# Fitting an antibody to an acylphosphatase

An arginine sits on a loop of an acylphosphatase from Alphaproteobacteria, offering a binder both a positive charge and a long side chain to lie against. It belongs to the site that this antibody Fv faces. All structures and binding outcomes here are computed, and none has been measured.

Target: MIKKTSIKIVHIFITGRVQGVSYRWWFQKEAEKKKIIGWVRNRTSNRVEAEIAGDESNINEMIKNCKSGPLLAEVENVVINSVDQLTQVNKNIKGIKILETI

Starting antibody: VH: EVQLVQSGAEVKKPGESLKISCKGSGYSITEDVIGWVRQMPGKGLEWMGYILPYISVARYSEKFKVQVTISADKSISTAYLQWSSLKASDTAMYYCARIEDGPSLSNELDVWGQGTLVTVSS VL: DIVMTQTPLSLSVTPGQPASISCRSSQSLVDSNGDTYLHWYLQKPGQSPQLLIYEVSNRFSGVPDRFSGSGSGTDFTLKISRVEAEDVGVYYCMQARTKLFTFGQGTKVEIK

Structure prediction before any mutation:
């Protein structure tokens, strides 16, 4: 009997002084260390937006780390917009894509 | 080619105001960090502070916090360093330099302006 | 404030000979991820500073391989394997570990 894997998907917004401080590249580096997949982008409303999937403990740690960010960032809030659960993830999907600003 | 182009040399008297500029050439400075560095005659480099031009937020080292104002006008890709009342001790070379918003996370200053010499003498 | 201390403050080198510059920080420059925030700049006579080496040991674009950086924690070294006339100038280390960046005093390199 195969144990069910706890895969969590979150959609988040990071607010504060988070643009122009390499936040997206820091996000990509940090998430990939935790085997998290997904995407990150700037929003024109001075926010960083991401949707990420991975093991629940790694997702929770990633969200915690987003409250600090890179050295020059001044994060105000990390807002969790939605949470979902999966039984598995396609293991051929890798990394974090940096998407265009919208 | 990415360059930072600074305004020309200034000769001033104590008590006068001054605003010097640092303009992005070949790119817009809007999404980068722009810092200011002082070099007093015959001395080393001193970090003064920086600006995030996109949101017009400036931060200062404590030594310079009340002595200067750092600002930007993102519509013309220009950062500024400003004194309301110059002192003879403000005589120095002033450089702007950038930290790119990009894949490097180590905050190196990869592009420097050519410098603006400010001379304050009675 | 993190104090950056360079030694020597002045160095006179015969062309073709090696040179070594030390930089020590008053606190560790390593973050919780193991990354080290130490950079080297060269200011040639009459010029603005230019980035030479970033993050301890990475040569910036266009920097010759005779320049190398090393070190860890609080103790760093810049080496020039064979000094050339164009290497004359003042070398500065800088820490970017905190929001208050600080430079070393500079090391003036001259050809004797």
């Amino acid at each position: 009997m195969i144990k069910k894997t706890s895969i969590k998907i979150v959609h988040i917004f990071i607010t504060g002084r988070v643009q122009g401080v390499s936040y997206r590249w820091w996000f990509q580096k940090e998430a990939e260390k935790k085997k998290i997949i997904g995407w990150v982008r700037n929003r024109t409303s001075n926010r960083v937006e991401a949707e990420i999937a991975g093991d629940e403990s790694n997702i929770n740690e990633m969200i915690k780390n987003c409250k600090s960010g890179p050295l020059l960032a001044e994060v105000e809030n990390v807002v969790i917009n939605s949470v979902d659960q999966l039984t598995q993830v396609n293991k051929n999907i890798k990394g974090i894509k940096i998407l265009e600003t919208i | 080619e990415v360059q930072l182009v600074q305004s020309g040399a200034e000769v001033k008297k104590p008590g006068e105001s001054l605003k010097i500029s640092c303009k992005g050439s070949g790119y817009s400075i809007t999404e980068d960090v722009i810092g200011w560095v002082r070099q007093m005659p015959g001395k080393g480099l001193e970090w003064m502070g920086y600006i995030l031009p996109y949101i017009s937020v400036a931060r200062y080292s404590e030594k310079f916090k009340v002595q200067v104002t750092i600002s930007a006008d993102k519509s013309i890709s220009t950062a500024y360093l400003q004194w309301s009342s110059l002192k003879a001790s403000d005589t120095a070379m002033y450089y702007c330099a950038r930290i790119e918003d990009g894949p490097s996370l180590s905050n190196e200053l990869d592009v420097w302006g050519q410098g603006t010499l400010v001379t304050v003498s009675s | 404030d993190i104090v950056m201390t360079q030694t020597p403050l002045s160095l006179s080198v015969t062309p073709g000979q090696p040179a070594s510059i030390s930089c020590r920080s008053s606190q560790s420059l390593v973050d919780s991820n193991g990354d080290t925030y130490l950079h080297w700049y060269l200011q040639k006579p009459g010029q603005s500073p230019q980035l030479l080496i970033y993050e301890v040991s990475n040569r910036f674009s266009g920097v010759p391989d005779r320049f190398s950086g090393s070190g860890s924690g609080t103790d760093f070294t810049l080496k020039i394997s064979r000094v050339e006339a164009e290497d004359v100038g003042v070398y500065y280390c800088m820490q970017a570990r905190t929001k208050l960046f600080t430079f070393g005093q500079g090391t003036k390199v001259e050809i004797k």

Antibody residues carry H: for the heavy chain or L: for the light, while target residues, such as that arginine, R17, have no prefix. Numbering is sequential along each chain.

## 1. H:Y50E/R59Y

With H:Y50E/R59Y, computed binding falls far below that of the start. In CDR-H2, H:Y50 originally grazes L72 and E74, and H:R59 forms a salt bridge with E74. The variant cannot be placed reliably, but removing a positive charge and adding a negative one near E74 is plausibly unfavorable.

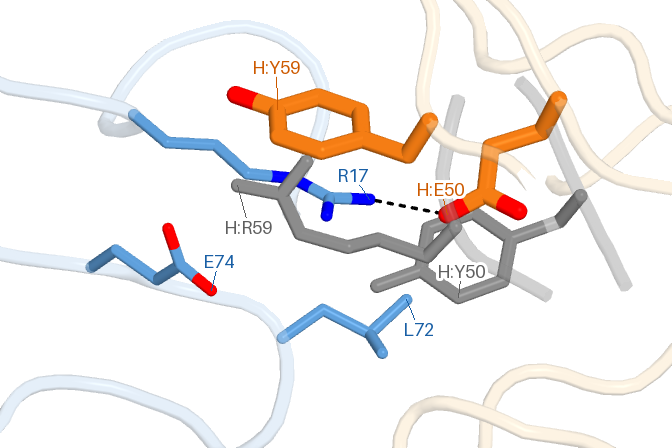
H:Y50E/R59Y beside R17, L72 and E74, with old side chains gray, new ones orange and target residues blue. Here and below, any dashes link polar atoms that lie close in one sampled model; the text goes by what most predictions agree on, which may be fewer bonds.

## 2. H:R59S/P103L/L:K99R

Predicted binding is much weaker with H:R59S/P103L/L:K99R. The mutations replace both salt-bridge partners of E74, H:R59 and L:K99, along with the proline resting on W25. No dependable structure emerges to separate their effects, and the start remains the best design so far.

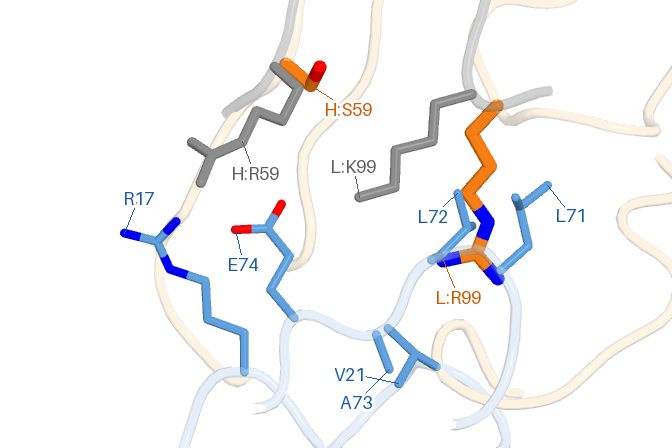
L:K99R and H:R59S overlaid on the earlier pose, near R17, L71, L72 and E74.

## 3. H:E108P/L:A96S

H:E108P/L:A96S leaves computed binding essentially unchanged. Position H:108 in CDR-H3 makes no lasting target contact with either side chain, and L:96 in CDR-L3 only brushes L71 before and after. The pair is set aside.

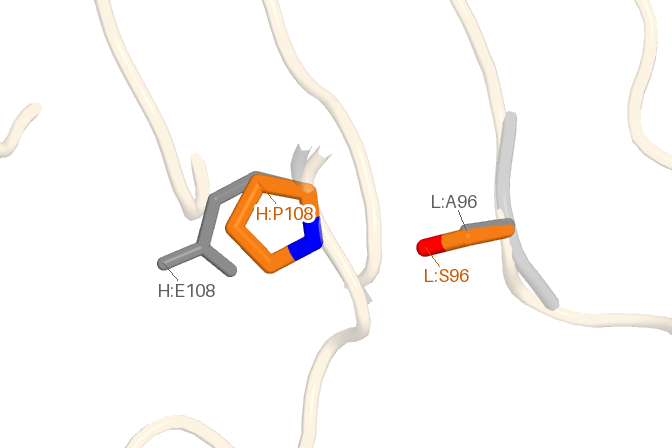
L:A96S and H:E108P, with no target residue close enough to draw.

## 4. H:Y54K/N107R

Computed binding goes up with H:Y54K/N107R. In CDR-H2, lysine hydrogen-bonds to Q19, where tyrosine simply rested against it. In CDR-H3, the longer arginine reaches L71 as well as L72. Elsewhere H:L105 meets K29, while L:K99 loses L72 and its salt bridge to E74. The gains apparently outweigh the losses, and this becomes the best design so far.

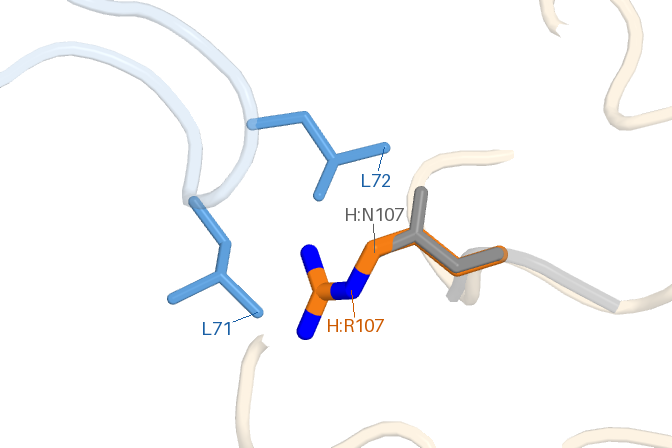
H:N107R beside L71 and L72.

## 5. H:V57D/R107Y

Adding H:V57D/R107Y makes predicted binding stronger. Aspartate turns a nonpolar contact with R17 into a salt bridge, and H:Y50 and H:L52 also engage that arginine. Tyrosine at H:107 still lies against L71 and L72, but adds hydrogen bonds to their backbone and that of V21. A ring with a polar tip seems well suited to greasy side chains beside accessible backbone. Both mutations are carried forward.

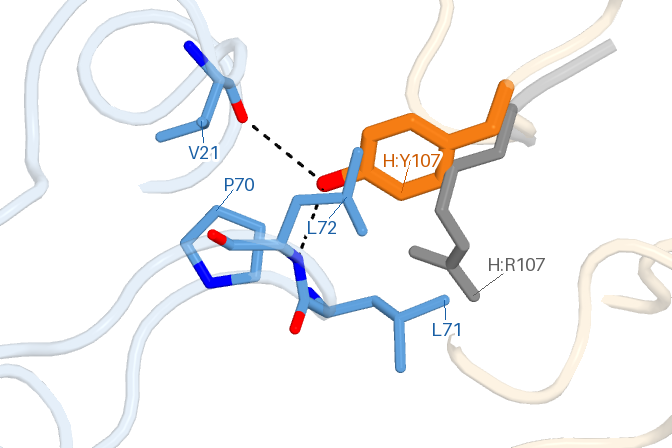
H:R107Y among V21, P70, L71 and L72.

## 6. H:R59A/L:N33E

H:R59A/L:N33E sends computed binding down. Alanine gives up the salt bridge to E74. In CDR-L1, L:N33 hydrogen-bonds to both E30 and K33, whereas glutamate pairs with K33 but probably repels E30. H:Y107 also loses two backbone hydrogen bonds. Design 5 stays ahead.

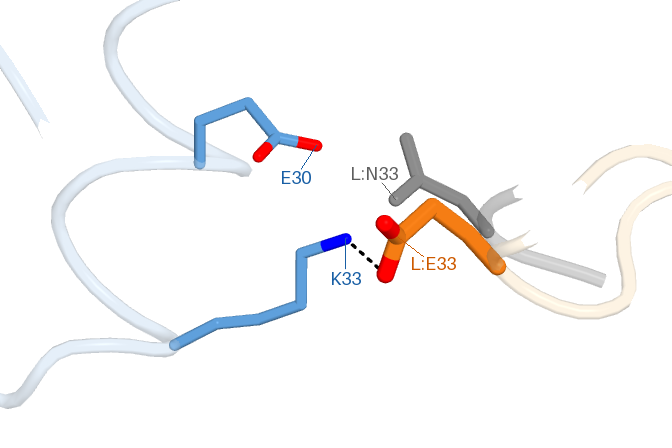
L:N33E beside E30 and K33.

## 7. H:D101Y/L:T98E

With H:D101Y/L:T98E, predicted binding is far weaker. H:D101 in CDR-H3 touches G20, hydrogen-bonds to the S22 backbone and pairs with R24. Tyrosine hydrogen-bonds to R24 and W25 but cannot supply the charge, and H:K54, H:G102 and H:Y107 each lose a hydrogen bond. Since L:98 only skims L71 either way, the bulky tyrosine is the likelier cause.

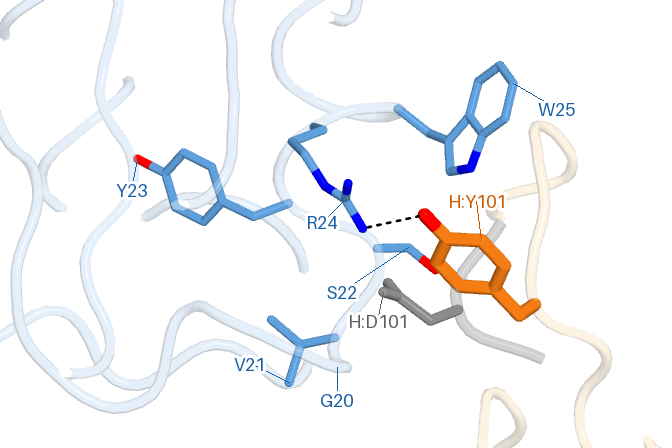
H:D101Y against the target stretch from G20 to W25.

## 8. H:L52E/G102M/P103E

Computed binding drops steeply with H:L52E/G102M/P103E. Beforehand, H:L52 lies against R17 and V21, H:G102 bonds through its backbone to S22, and H:P103 rests on W25. The variant has no trustworthy pose. Charges at two nonpolar contacts could be responsible, as could bulk in place of glycine.

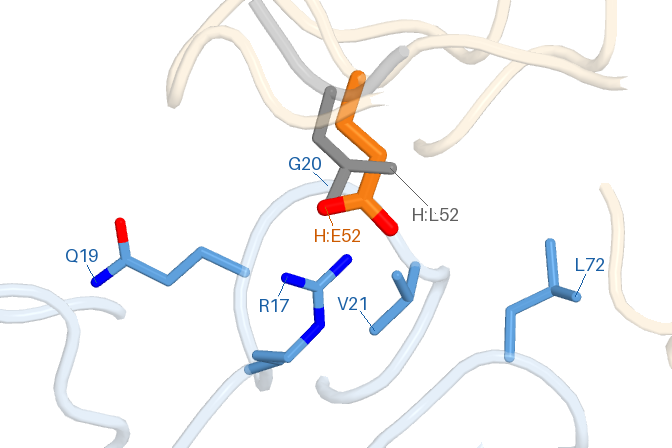
H:L52E near R17, Q19, G20, V21 and L72.

## 9. L:A96S/T98Y/F101A

L:A96S/T98Y/F101A yields stronger predicted binding and becomes the best design so far. None of these CDR-L3 positions does more than graze the target, so their own contacts do not explain the gain. Nearby, L:Y37 picks up L71 and L:L100 picks up L72. Meanwhile L:K99 leaves L71, H:L52 leaves V21, and H:Y107 loses its bond to the L71 backbone. The loop may be settling differently against the two leucines.

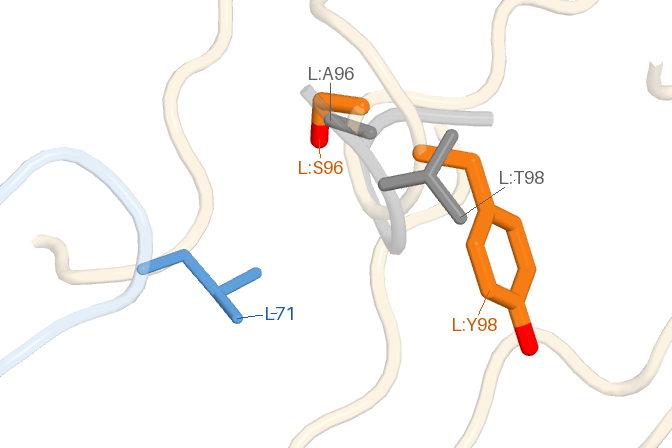
L:A96S and L:T98Y near L71.

## 10. H:L52Q/G102I

H:L52Q/G102I takes computed binding far below that of design 9. It replaces the leucine against R17 and the glycine bonded to S22, leaving no reliable pose. Both positions also change in design 8, which suggests that at least one is hard to substitute.

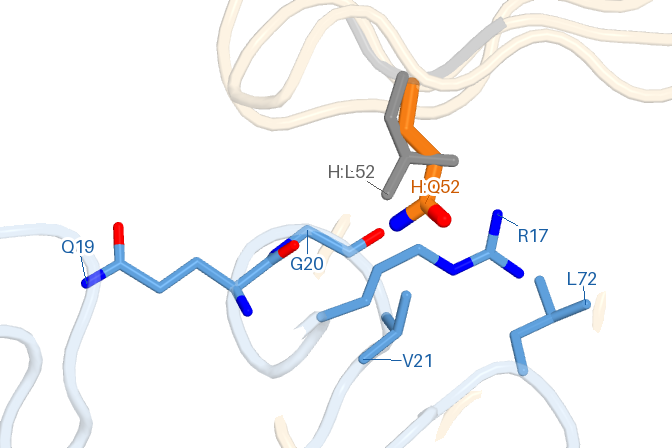
H:L52Q overlaid on the earlier pose, near R17, Q19, G20, V21 and L72.

## 11. H:D57V/S104N

Predicted binding weakens greatly with H:D57V/S104N. Valine still touches R17 but forfeits the salt bridge, while H:104 barely reaches S22 with either side chain. Read alongside design 5, this suggests that the charge pair is valuable even though H:D57 sits near the negative E74.

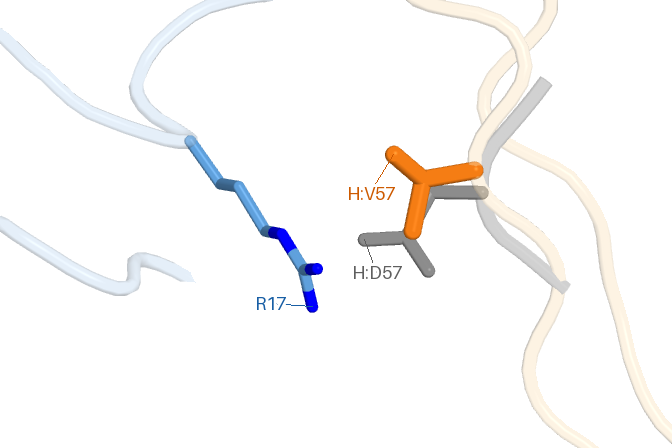
H:D57V beside R17.

## 12. H:L52Y/D57W

After H:L52Y/D57W, computed binding goes down sharply. Two partners of R17, one nonpolar and one acidic, become large aromatics. The variant's placement is uncertain, but crowding and the missing charge are reasonable explanations.

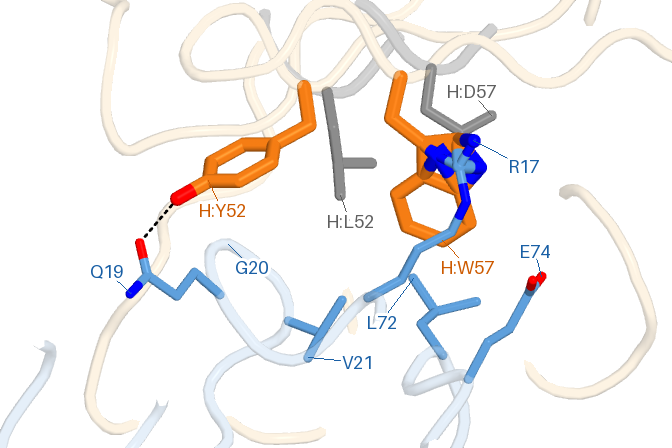
H:L52Y/D57W with nearby target residues, including R17, V21 and E74.

## 13. H:K54Y/L105G/L:N33D

H:K54Y/L105G/L:N33D makes predicted binding much weaker. Tyrosine touches Q19 without lysine's hydrogen bond, glycine abandons leucine's contacts with W25 and W26, and aspartate brings negative charge near E30. H:I55 also loses R17, and L:D35 loses its salt bridge to K29. Any of these could contribute.

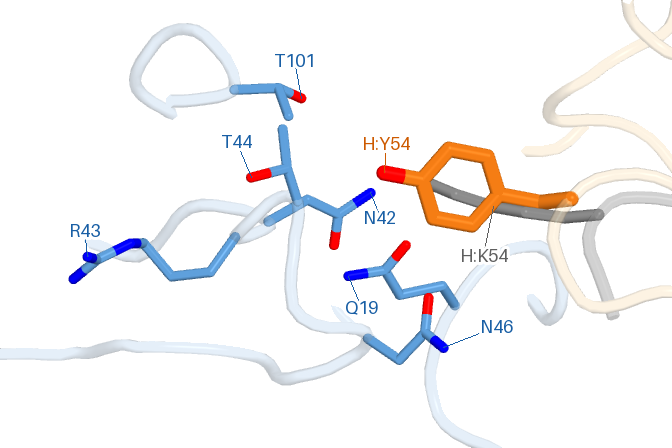
H:K54Y with nearby target residues, including Q19, N42 and N46.

## 14. H:D101N/Y107N

Computed binding goes down with H:D101N/Y107N. Asparagine at H:101 keeps contact with G20 and S22 but loses the R24 salt bridge and a bond to the V21 backbone. At H:107 it touches only L72, without tyrosine's backbone bonds. The decline is milder than in design 7, perhaps because asparagine preserves aspartate's shape.

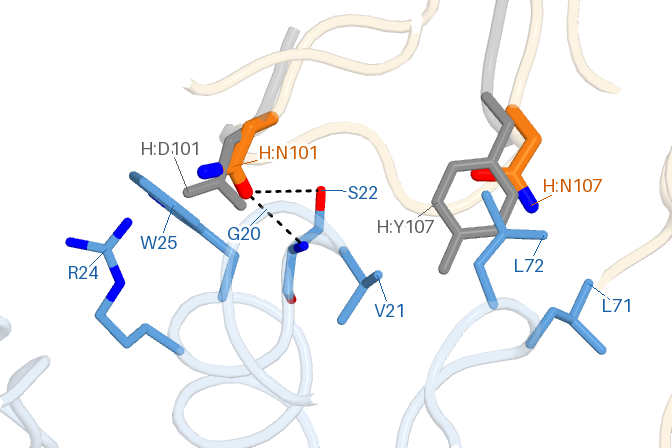
H:D101N/Y107N with nearby target residues, including S22, R24, L71 and L72.

## 15. H:R59G/Y107N/L:N33G

Predicted binding is weaker with H:R59G/Y107N/L:N33G. Glycine at H:59 cannot pair with E74, and asparagine at H:107 again gives up L71 and the backbone bonds. L:33 is only marginally in contact before and after, so the heavy-chain losses seem the likelier cause.

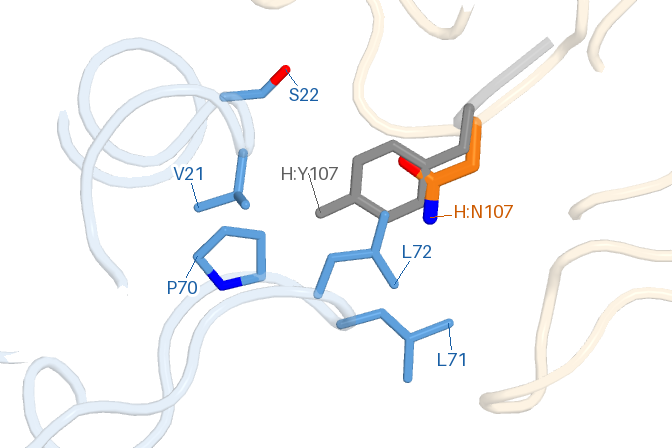
H:Y107N among V21, S22, P70, L71 and L72.

## What this target wants

Design 9 is the best overall, with far stronger predicted binding than the start and a confidently modelled interface. It carries H:Y54K/V57D/N107Y and L:A96S/T98Y/F101A.

Final antibody: VH: EVQLVQSGAEVKKPGESLKISCKGSGYSITEDVIGWVRQMPGKGLEWMGYILPKISDARYSEKFKVQVTISADKSISTAYLQWSSLKASDTAMYYCARIEDGPSLSYELDVWGQGTLVTVSS VL: DIVMTQTPLSLSVTPGQPASISCRSSQSLVDSNGDTYLHWYLQKPGQSPQLLIYEVSNRFSGVPDRFSGSGSGTDFTLKISRVEAEDVGVYYCMQSRYKLATFGQGTKVEIK

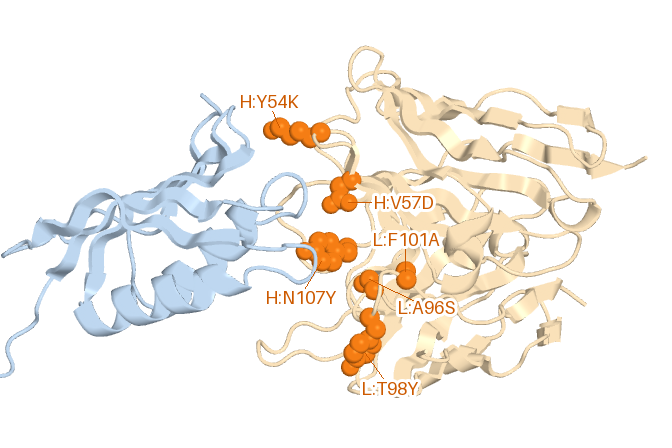
The final complex, with the target pale blue, the antibody pale orange and side chains that differ from the start as orange spheres.

Because the mutations come in groups, preferences at single positions are inferences. In CDR-H2, the predictions favor surrounding R17 with H:Y50, H:L52, H:I55 and an acid at H:57. They also favor a hydrogen-bond donor at H:54 for Q19 and a positive charge at H:59 for E74.

In CDR-H3, they favor a small acid at H:101 for R24 and the nearby backbone, glycine at H:102, and nonpolar residues at H:103 and H:105 against the tryptophans. Tyrosine at H:107 covers L71 and L72 while bonding to backbone. The light chain adds cover for those leucines and pairs L:D35 with K29.

The predictions argue against removing the charges at H:57, H:59 and H:101, putting polar or bulky residues at H:52, enlarging H:G102, stripping the side chain from H:L105, or placing an acid at L:33 beside E30.